# Tuning a minibinder against a tick sulfotransferase domain

The starting design is a 67-residue minibinder that lays its third helix against a sulfotransferase domain-containing protein from Rhipicephalinae ticks. All structures and binding outcomes here come from computation, not from measurement.

Target sequence: MDTHAYRDVGGVWMHKFFHEDNIRASMQFLPRPDDVIVATFPKCGTKWMQYIVCSILTSGTPPSSPAEFMLASPYLEMMGIDAAQRTPKPLALMTHLPFDKLTFSEQAKYIYVARNPYDCCLSFYYFAKGLTPKACEDVSFEKFLQMFLKGKTFYGDYFDHLLSWYNRRHLSNLLFLTYEDLKKDTRSSVLRVADFLGTQHGQLLKSNEEDVFES

Starting binder: MTIEEKKEILRQRSFKKFLDEDDIEKDNEDDPKVDSVRFQAFMFLENANFYLENGLMTFEQILKSLQ

A model of the two together, with the target as the first chain:
Amino acid sequence: MDTHAYRDVGGVWMHKFFHEDNIRASMQFLPRPDDVIVATFPKCGTKWMQYIVCSILTSGTPPSSPAEFMLASPYLEMMGIDAAQRTPKPLALMTHLPFDKLTFSEQAKYIYVARNPYDCCLSFYYFAKGLTPKACEDVSFEKFLQMFLKGKTFYGDYFDHLLSWYNRRHLSNLLFLTYEDLKKDTRSSVLRVADFLGTQHGQLLKSNEEDVFES
Amino acid sequence: MTIEEKKEILRQRSFKKFLDEDDIEKDNEDDPKVDSVRFQAFMFLENANFYLENGLMTFEQILKSLQ
């Protein structure tokens, strides 16, 4: 694997796709009270969880388009913290930073979604292929798997990332979920998220039921 | 049209919207400006595919948003 397209930014292995200033600003960003942060390693069900959070916080009226989705739930390392500070305030902030590299707020709420490393790696492989410039050699899945296992894909080592969040699952303002549980029992998982965000948000069960959880 | 065929059309339109013809040819080069814009286009595509896959918007509605 050719690593000249990657460099360490503040202790995180990142591709040149990411502006260093956005990464560093995301690391220093102190979430406001009641900010909701969705955190994952890449390709662990992030968009699904972002959509669920947006749906809960709007009582069943999630963003109606891809463009509105980007505004309602900005990806901090890509869009920068200015996107988080807009008015009206975004519904959910998204980050792929490991726990130890962000500025933790006891007044914000964090949702971490883990996914088994095999499915994560496969999804990440196809994502990375879509980003690869046309002139770049097609990387086989086997070669990508070796990069993934060595922590040489962006955001670094999957297992260190997972453990950084898992070891903090006891925090009252962190909800730790798996993509597999979300897929297997979506209703139960959405209820957990709604209750975590606030008891008033459990009302989504009565008004919405069905469509928010299904595709 | 299959969902995979729809996704490929969306991919082409997303890159066309965010990249001009010169930028598209340069995406084979190590150019930080092109890399950043290509990343933005791809992240928009990821959102569009999410909406298409889950029936949140029709293919035609998404296409119009890319014009």

Binder Phe39, Phe42 and Met43 cover a hydrophobic patch that includes target Phe17, Met78, Phe127 and Leu131. Further along, binder Phe44, Asn47, Ala48 and Tyr51 gather around target Pro66, while binder Phe50 meets target Lys47, Trp48 and Tyr51. Binder Asp30 and Glu46 form salt bridges with target Lys16 and Lys43, respectively. All mutations are in the binder.

## 1. Phe42Arg and Phe50Leu

This pair is predicted to be severely damaging, and the starting design stays the running best. The variant cannot be placed reliably, so its contacts are unknown. Arginine puts a charge where a ring lay against target Phe127 and Leu131, and leucine offers target Trp48 less surface; either could be responsible.

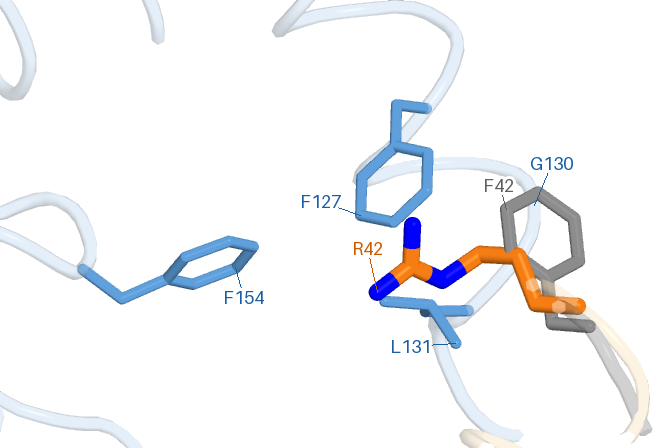
Phe42Arg overlaid on the earlier pose, with the old side chain gray, the new one orange, and target Phe127, Gly130, Leu131 and Phe154 blue. The close-ups each come from a single predicted structure, whose polar contacts are dashed; only those that persist from model to model count as bonds in the text.

## 2. Asn47Leu and Phe50Tyr

These mutations are predicted to be neutral and are not kept. Leu47 trades a hydrogen bond to target Lys47 for packing against that lysine and Met70, while Tyr50 keeps the old ring's neighbours. Binder Glu46 gains a salt bridge to the same lysine, which may offset the lost bond.

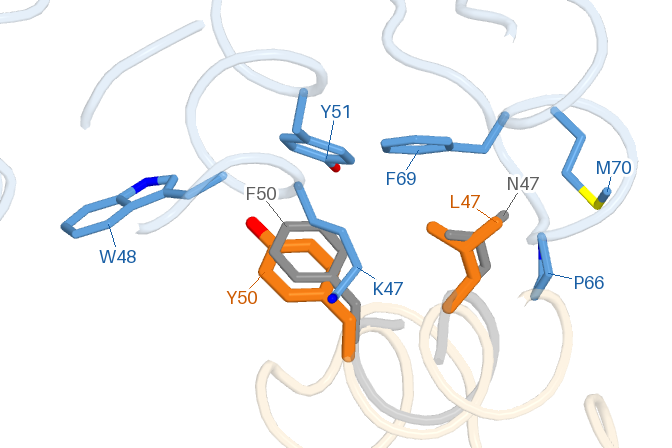
Asn47Leu and Phe50Tyr beside target Lys47, Trp48, Tyr51, Pro66, Phe69 and Met70.

## 3. Phe50Asp and Asn54Gln

The modelled interaction gets much weaker, and the variant is dropped. No dependable pose emerges. A short, charged aspartate is probably a poor substitute for a ring against target Trp48 and Tyr51, although lengthening Asn54 could also disturb its hydrogen bond to target Ser215.

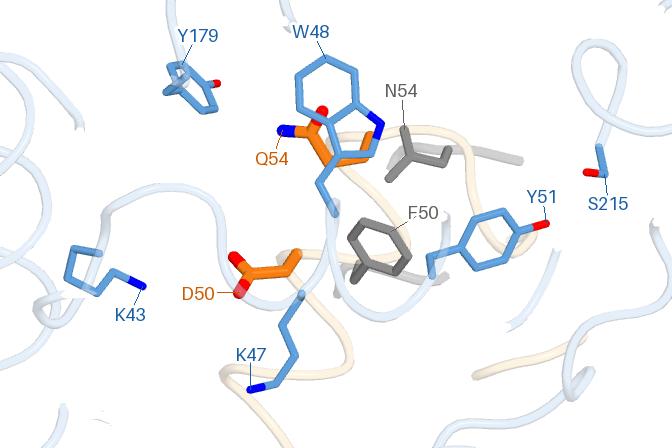
Phe50Asp and Asn54Gln with target Lys47, Trp48, Tyr51 and Ser215.

## 4. Asp30Glu and Phe42Met

The predicted effect is strongly negative, so the starting design stands. Glutamate lengthens the loop residue that paired with target Lys16, and methionine replaces the ring against target Phe127, Gly130 and Leu131. Both preserve the general chemistry, and without a trustworthy pose the loss remains unexplained.

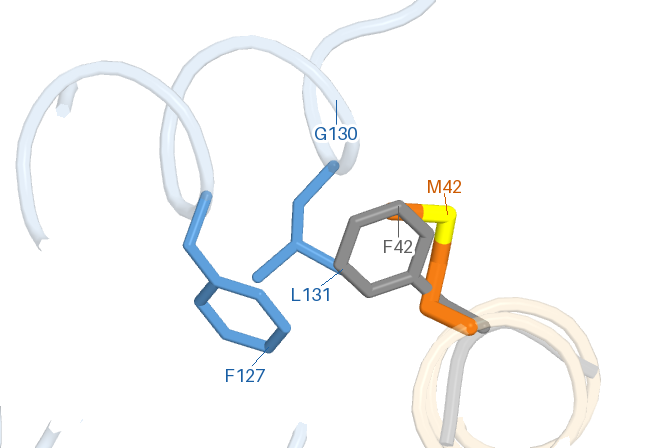
Phe42Met with target Phe127, Gly130 and Leu131.

## 5. Phe15Val and Asn47Leu

This variant is predicted to be tolerated, with no clear gain, and is set aside. Phe15, in the binder's first helix, only grazes target Gly130, and valine makes no lasting contact. Leu47 again exchanges a hydrogen bond for wider packing, suggesting that this position can accept a nonpolar side chain.

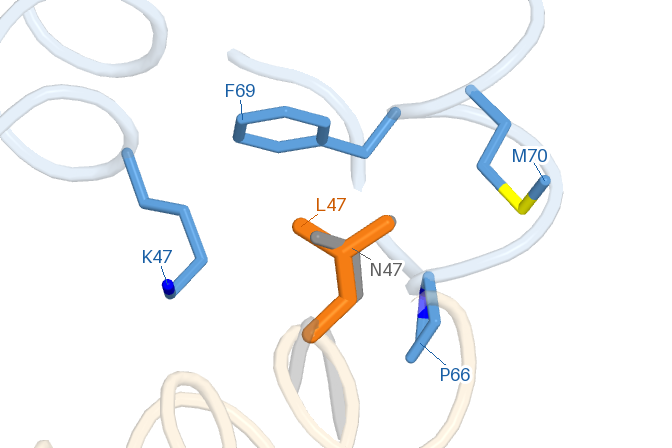
Asn47Leu among target Lys47, Pro66, Phe69 and Met70.

## 6. Ser36Phe and Asn47Tyr

Together these are predicted to improve binding, and the variant becomes the running best. Ser36 hardly reaches the target, whereas phenylalanine rests against target His19. Tyr47 contacts the same target residues as leucine did, and binder Glu46 again pairs with target Lys47. Since similar changes brought no gain before, Phe36 is a plausible contributor, though it is not tested alone.

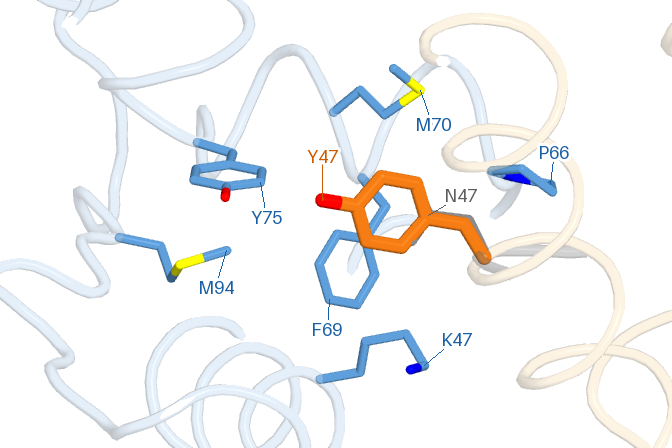
Asn47Tyr with target Lys47, Pro66, Phe69 and Met70.

## 7. Asp35Leu and Tyr47Asn

The modelled interaction gets stronger, and both mutations are carried forward. Asp35 only brushes target Phe17 in the running best, but leucine settles against Phe17, Leu131 and Thr132, a largely nonpolar surface that probably suits it better. The restored Asn47 hydrogen-bonds to target Lys47 and the Pro66 backbone. Binder Asp27 and Glu29 also gain contacts along target residues 132 to 134, while binder Glu46 loses its extra salt bridge.

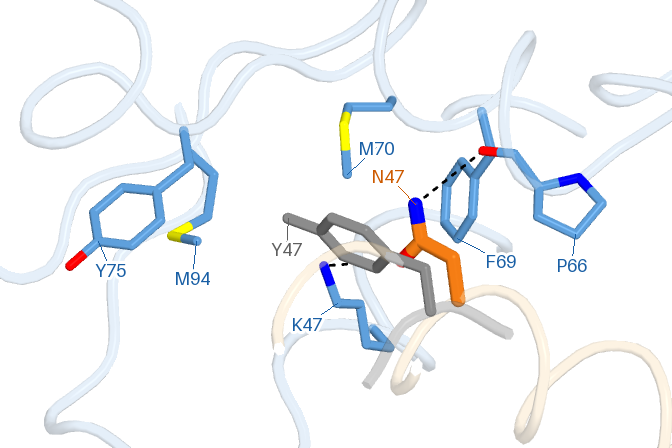
Tyr47Asn with target Lys47, Pro66, Phe69 and Met70.

## 8. Leu35Lys and Phe36Met

This combination is predicted to be highly deleterious and is discarded. Lys35 keeps target Phe17 but loses Leu131 and Thr132. Phe36, which by now touches target Phe17, His19 and Met78, gives way to a methionine touching Phe18 and His19. The binder's loop also loses hydrogen bonds to target Lys134. Putting a charge on the nonpolar patch is one likely cost.

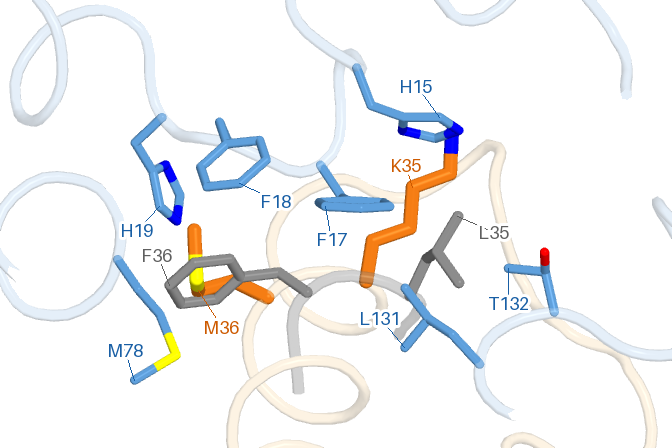
Leu35Lys and Phe36Met near target Phe17, Phe18, His19, Met78, Leu131 and Thr132.

## 9. Glu29Asp and Met43Gln

These are predicted to impair binding, leaving the running best unchanged. Glu29 hydrogen-bonds to the backbone of target Lys134 and Ala135, and aspartate appears too short to do so. Gln43 retains target Tyr75 and Met78 but loses Phe127, bringing a polar amide into hydrophobic surroundings. Either change could account for the decline.

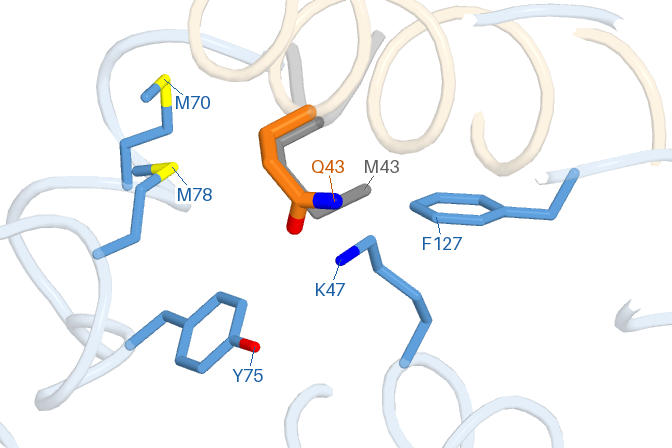
Met43Gln with target Tyr75, Met78 and Phe127.

## 10. Asp27Glu and Leu35Phe

The modelled interaction becomes far weaker, and neither mutation is kept. Glu27 loses the salt bridge and backbone hydrogen bond that aspartate made with target Lys134. Phe35 keeps leucine's partners and adds target His15, but binder Phe36 and Phe39 both lose target Phe17. The larger ring may be crowding its neighbours, so an added contact need not mean a better fit.

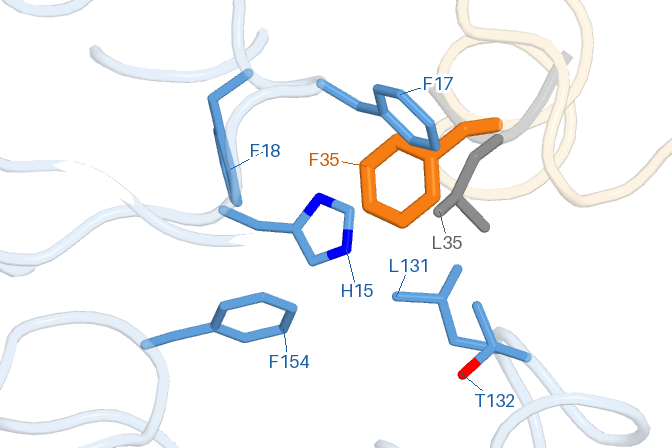
Leu35Phe beside target His15, Phe17, Leu131 and Thr132.

## 11. Phe42Tyr and Asn47Tyr

The predicted effect is sharply negative, and the variant is rejected. There is no reliable complex to inspect. Tyr47 was accommodated in variant 6, which casts suspicion on the new hydroxyl at position 42, near target Phe127 and Leu131. However, the binder has since gained Leu35, so Tyr47 cannot be cleared.

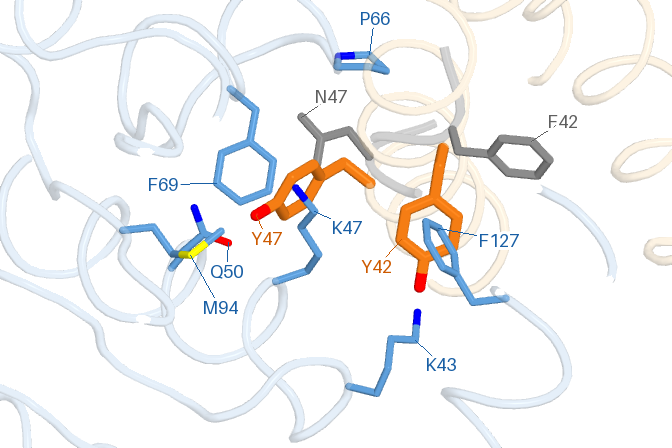
Phe42Tyr and Asn47Tyr overlaid on the earlier pose, with target Lys43, Lys47, Pro66, Phe69 and Phe127.

## 12. Phe42Met and Ala48Val

This pair is predicted to be beneficial and becomes the running best. Met42 keeps the ring's contacts with target Phe127, Gly130 and Leu131, while Val48 presents a larger nonpolar group to target Pro66. Binder Phe39 gains target Phe154, and binder Glu46 regains target Phe127. Met42 also appeared in variant 4, so the large loss there may reflect Asp30Glu or the different background.

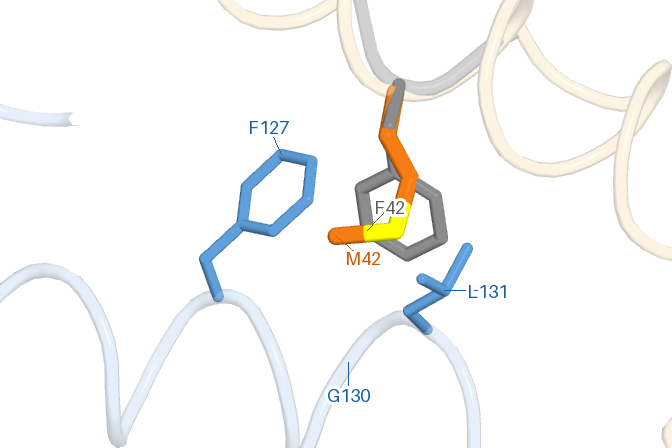
Phe42Met against target Phe127, Gly130 and Leu131.

## 13. Leu35Val and Tyr51Ser

These substitutions are predicted to be damaging and are not retained. Val35 still meets target Phe17 and Leu131 but misses Thr132. Binder Tyr51 lies against target Tyr51, Ser65, Pro66 and Phe69 and hydrogen-bonds to the Pro63 backbone, whereas serine merely skims Pro66. Both smaller side chains probably leave useful surface uncovered.

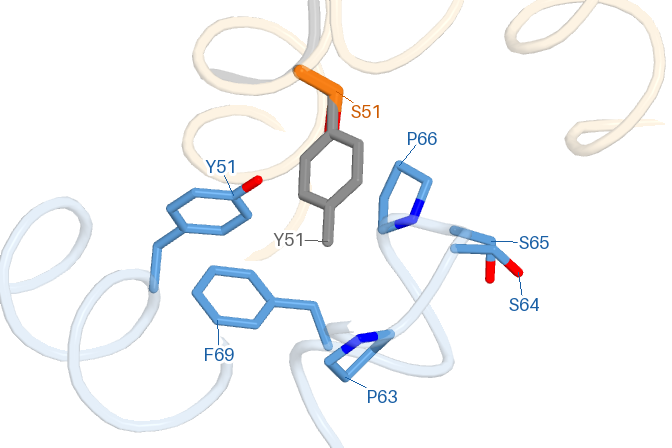
Binder Tyr51Ser with target Tyr51, Pro63, Ser65, Pro66 and Phe69.

## 14. Leu35Met and Phe36Tyr

The predicted effect is neutral, so the running best holds. Met35 keeps target Phe17 and Thr132 while swapping Leu131 for His15. Tyr36 stays against target Phe17 and His19 and hydrogen-bonds to the Met78 backbone. Keeping a flexible hydrophobic chain beside an aromatic ring seems to preserve the fit.

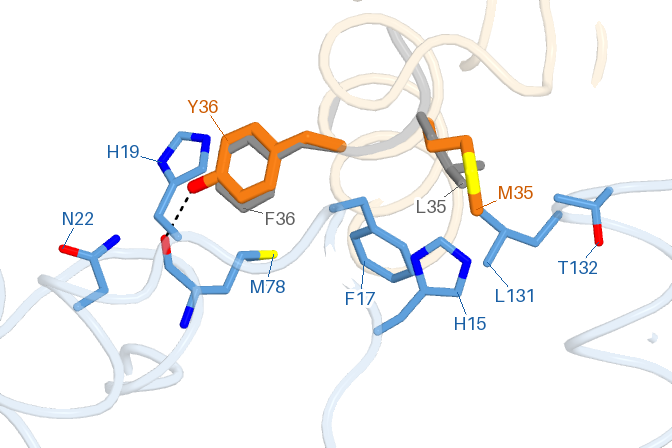
Leu35Met and Phe36Tyr among target His15, Phe17, His19, Met78, Leu131 and Thr132.

## 15. Glu46Asp and Phe50His

The modelled interaction weakens, and this variant is left behind. Asp46 preserves the salt bridge to target Lys43 but touches Lys47 in place of Phe127. His50 keeps target Trp48 and Tyr51 and loses Lys47. The shorter acid and the smaller, more polar ring may each pack less effectively.

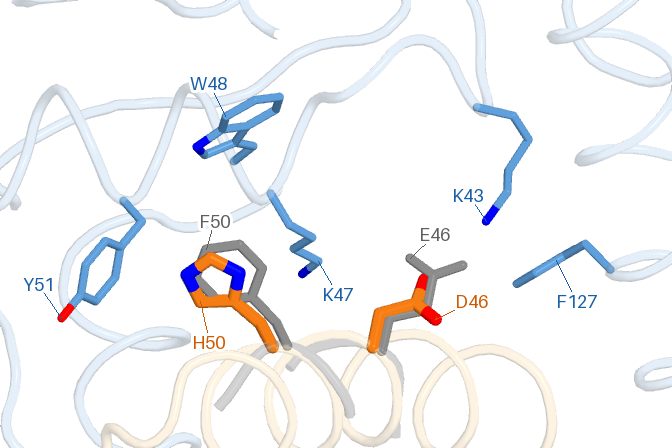
Glu46Asp and Phe50His with target Lys43, Lys47, Trp48, Tyr51 and Phe127.

## 16. Glu29Val and Met57Thr

These loop mutations are predicted to be deleterious and are not adopted. Valine has no carboxylate to accept hydrogen bonds from the backbone of target Lys134 and Ala135, and threonine loses methionine's contact with target Ser65. As in variant 9, binder Leu35 also loses target Leu131, hinting that Glu29 helps seat this end of the helix.

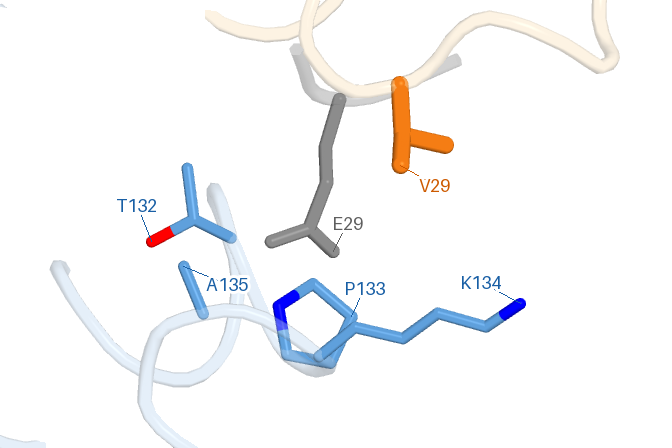
Glu29Val beside target Thr132, Pro133, Lys134 and Ala135.

## What this target wants from a binder

The best design overall is variant 12, which carries Asp35Leu, Ser36Phe, Phe42Met and Ala48Val and is predicted to bind far better than the start.

Final binder: MTIEEKKEILRQRSFKKFLDEDDIEKDNEDDPKVLFVRFQAMMFLENVNFYLENGLMTFEQILKSLQ

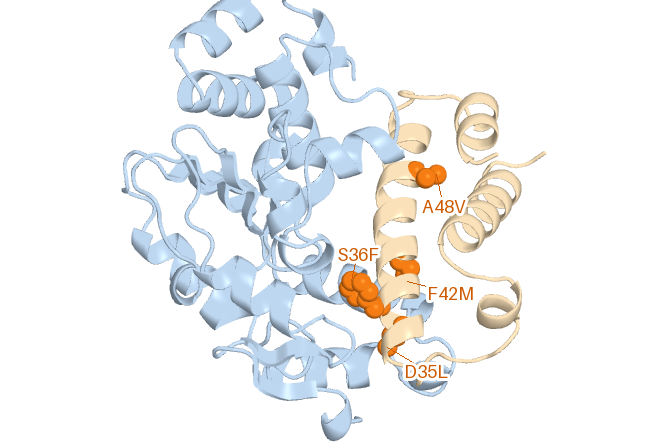
The final complex, with the target pale blue, the binder pale orange and side chains that differ from the start as orange spheres.

The predictions favor a long hydrophobic face on the binder's third helix, though the paired mutations make each position's preference an inference. Near target Phe17 and Leu131, they favor leucine or methionine at binder position 35 and phenylalanine or tyrosine at 36. Binder Phe39, never varied, sits centrally beside Met43, and position 42 takes phenylalanine or, in the later background with Val48, methionine.

Toward target Pro66 and Trp48, the favored binder residues are a small hydrophobic one at 48, phenylalanine or tyrosine at 50, and tyrosine at 51. Position 47 can accept leucine, and tyrosine in one setting, but the best design keeps the hydrogen-bonding asparagine. The acidic residues appear sensitive to length, with binder Asp27 and Glu29 favored by the target loop around Lys134, and binder Glu46 beside target Lys43.

The predictions argue against charges at binder positions 35, 42 and 50, a polar residue at 43, and shrinking Glu29 or Tyr51. Extra bulk also calls for caution, since Phe35 and Tyr42 each appear in a variant with much weaker predicted binding.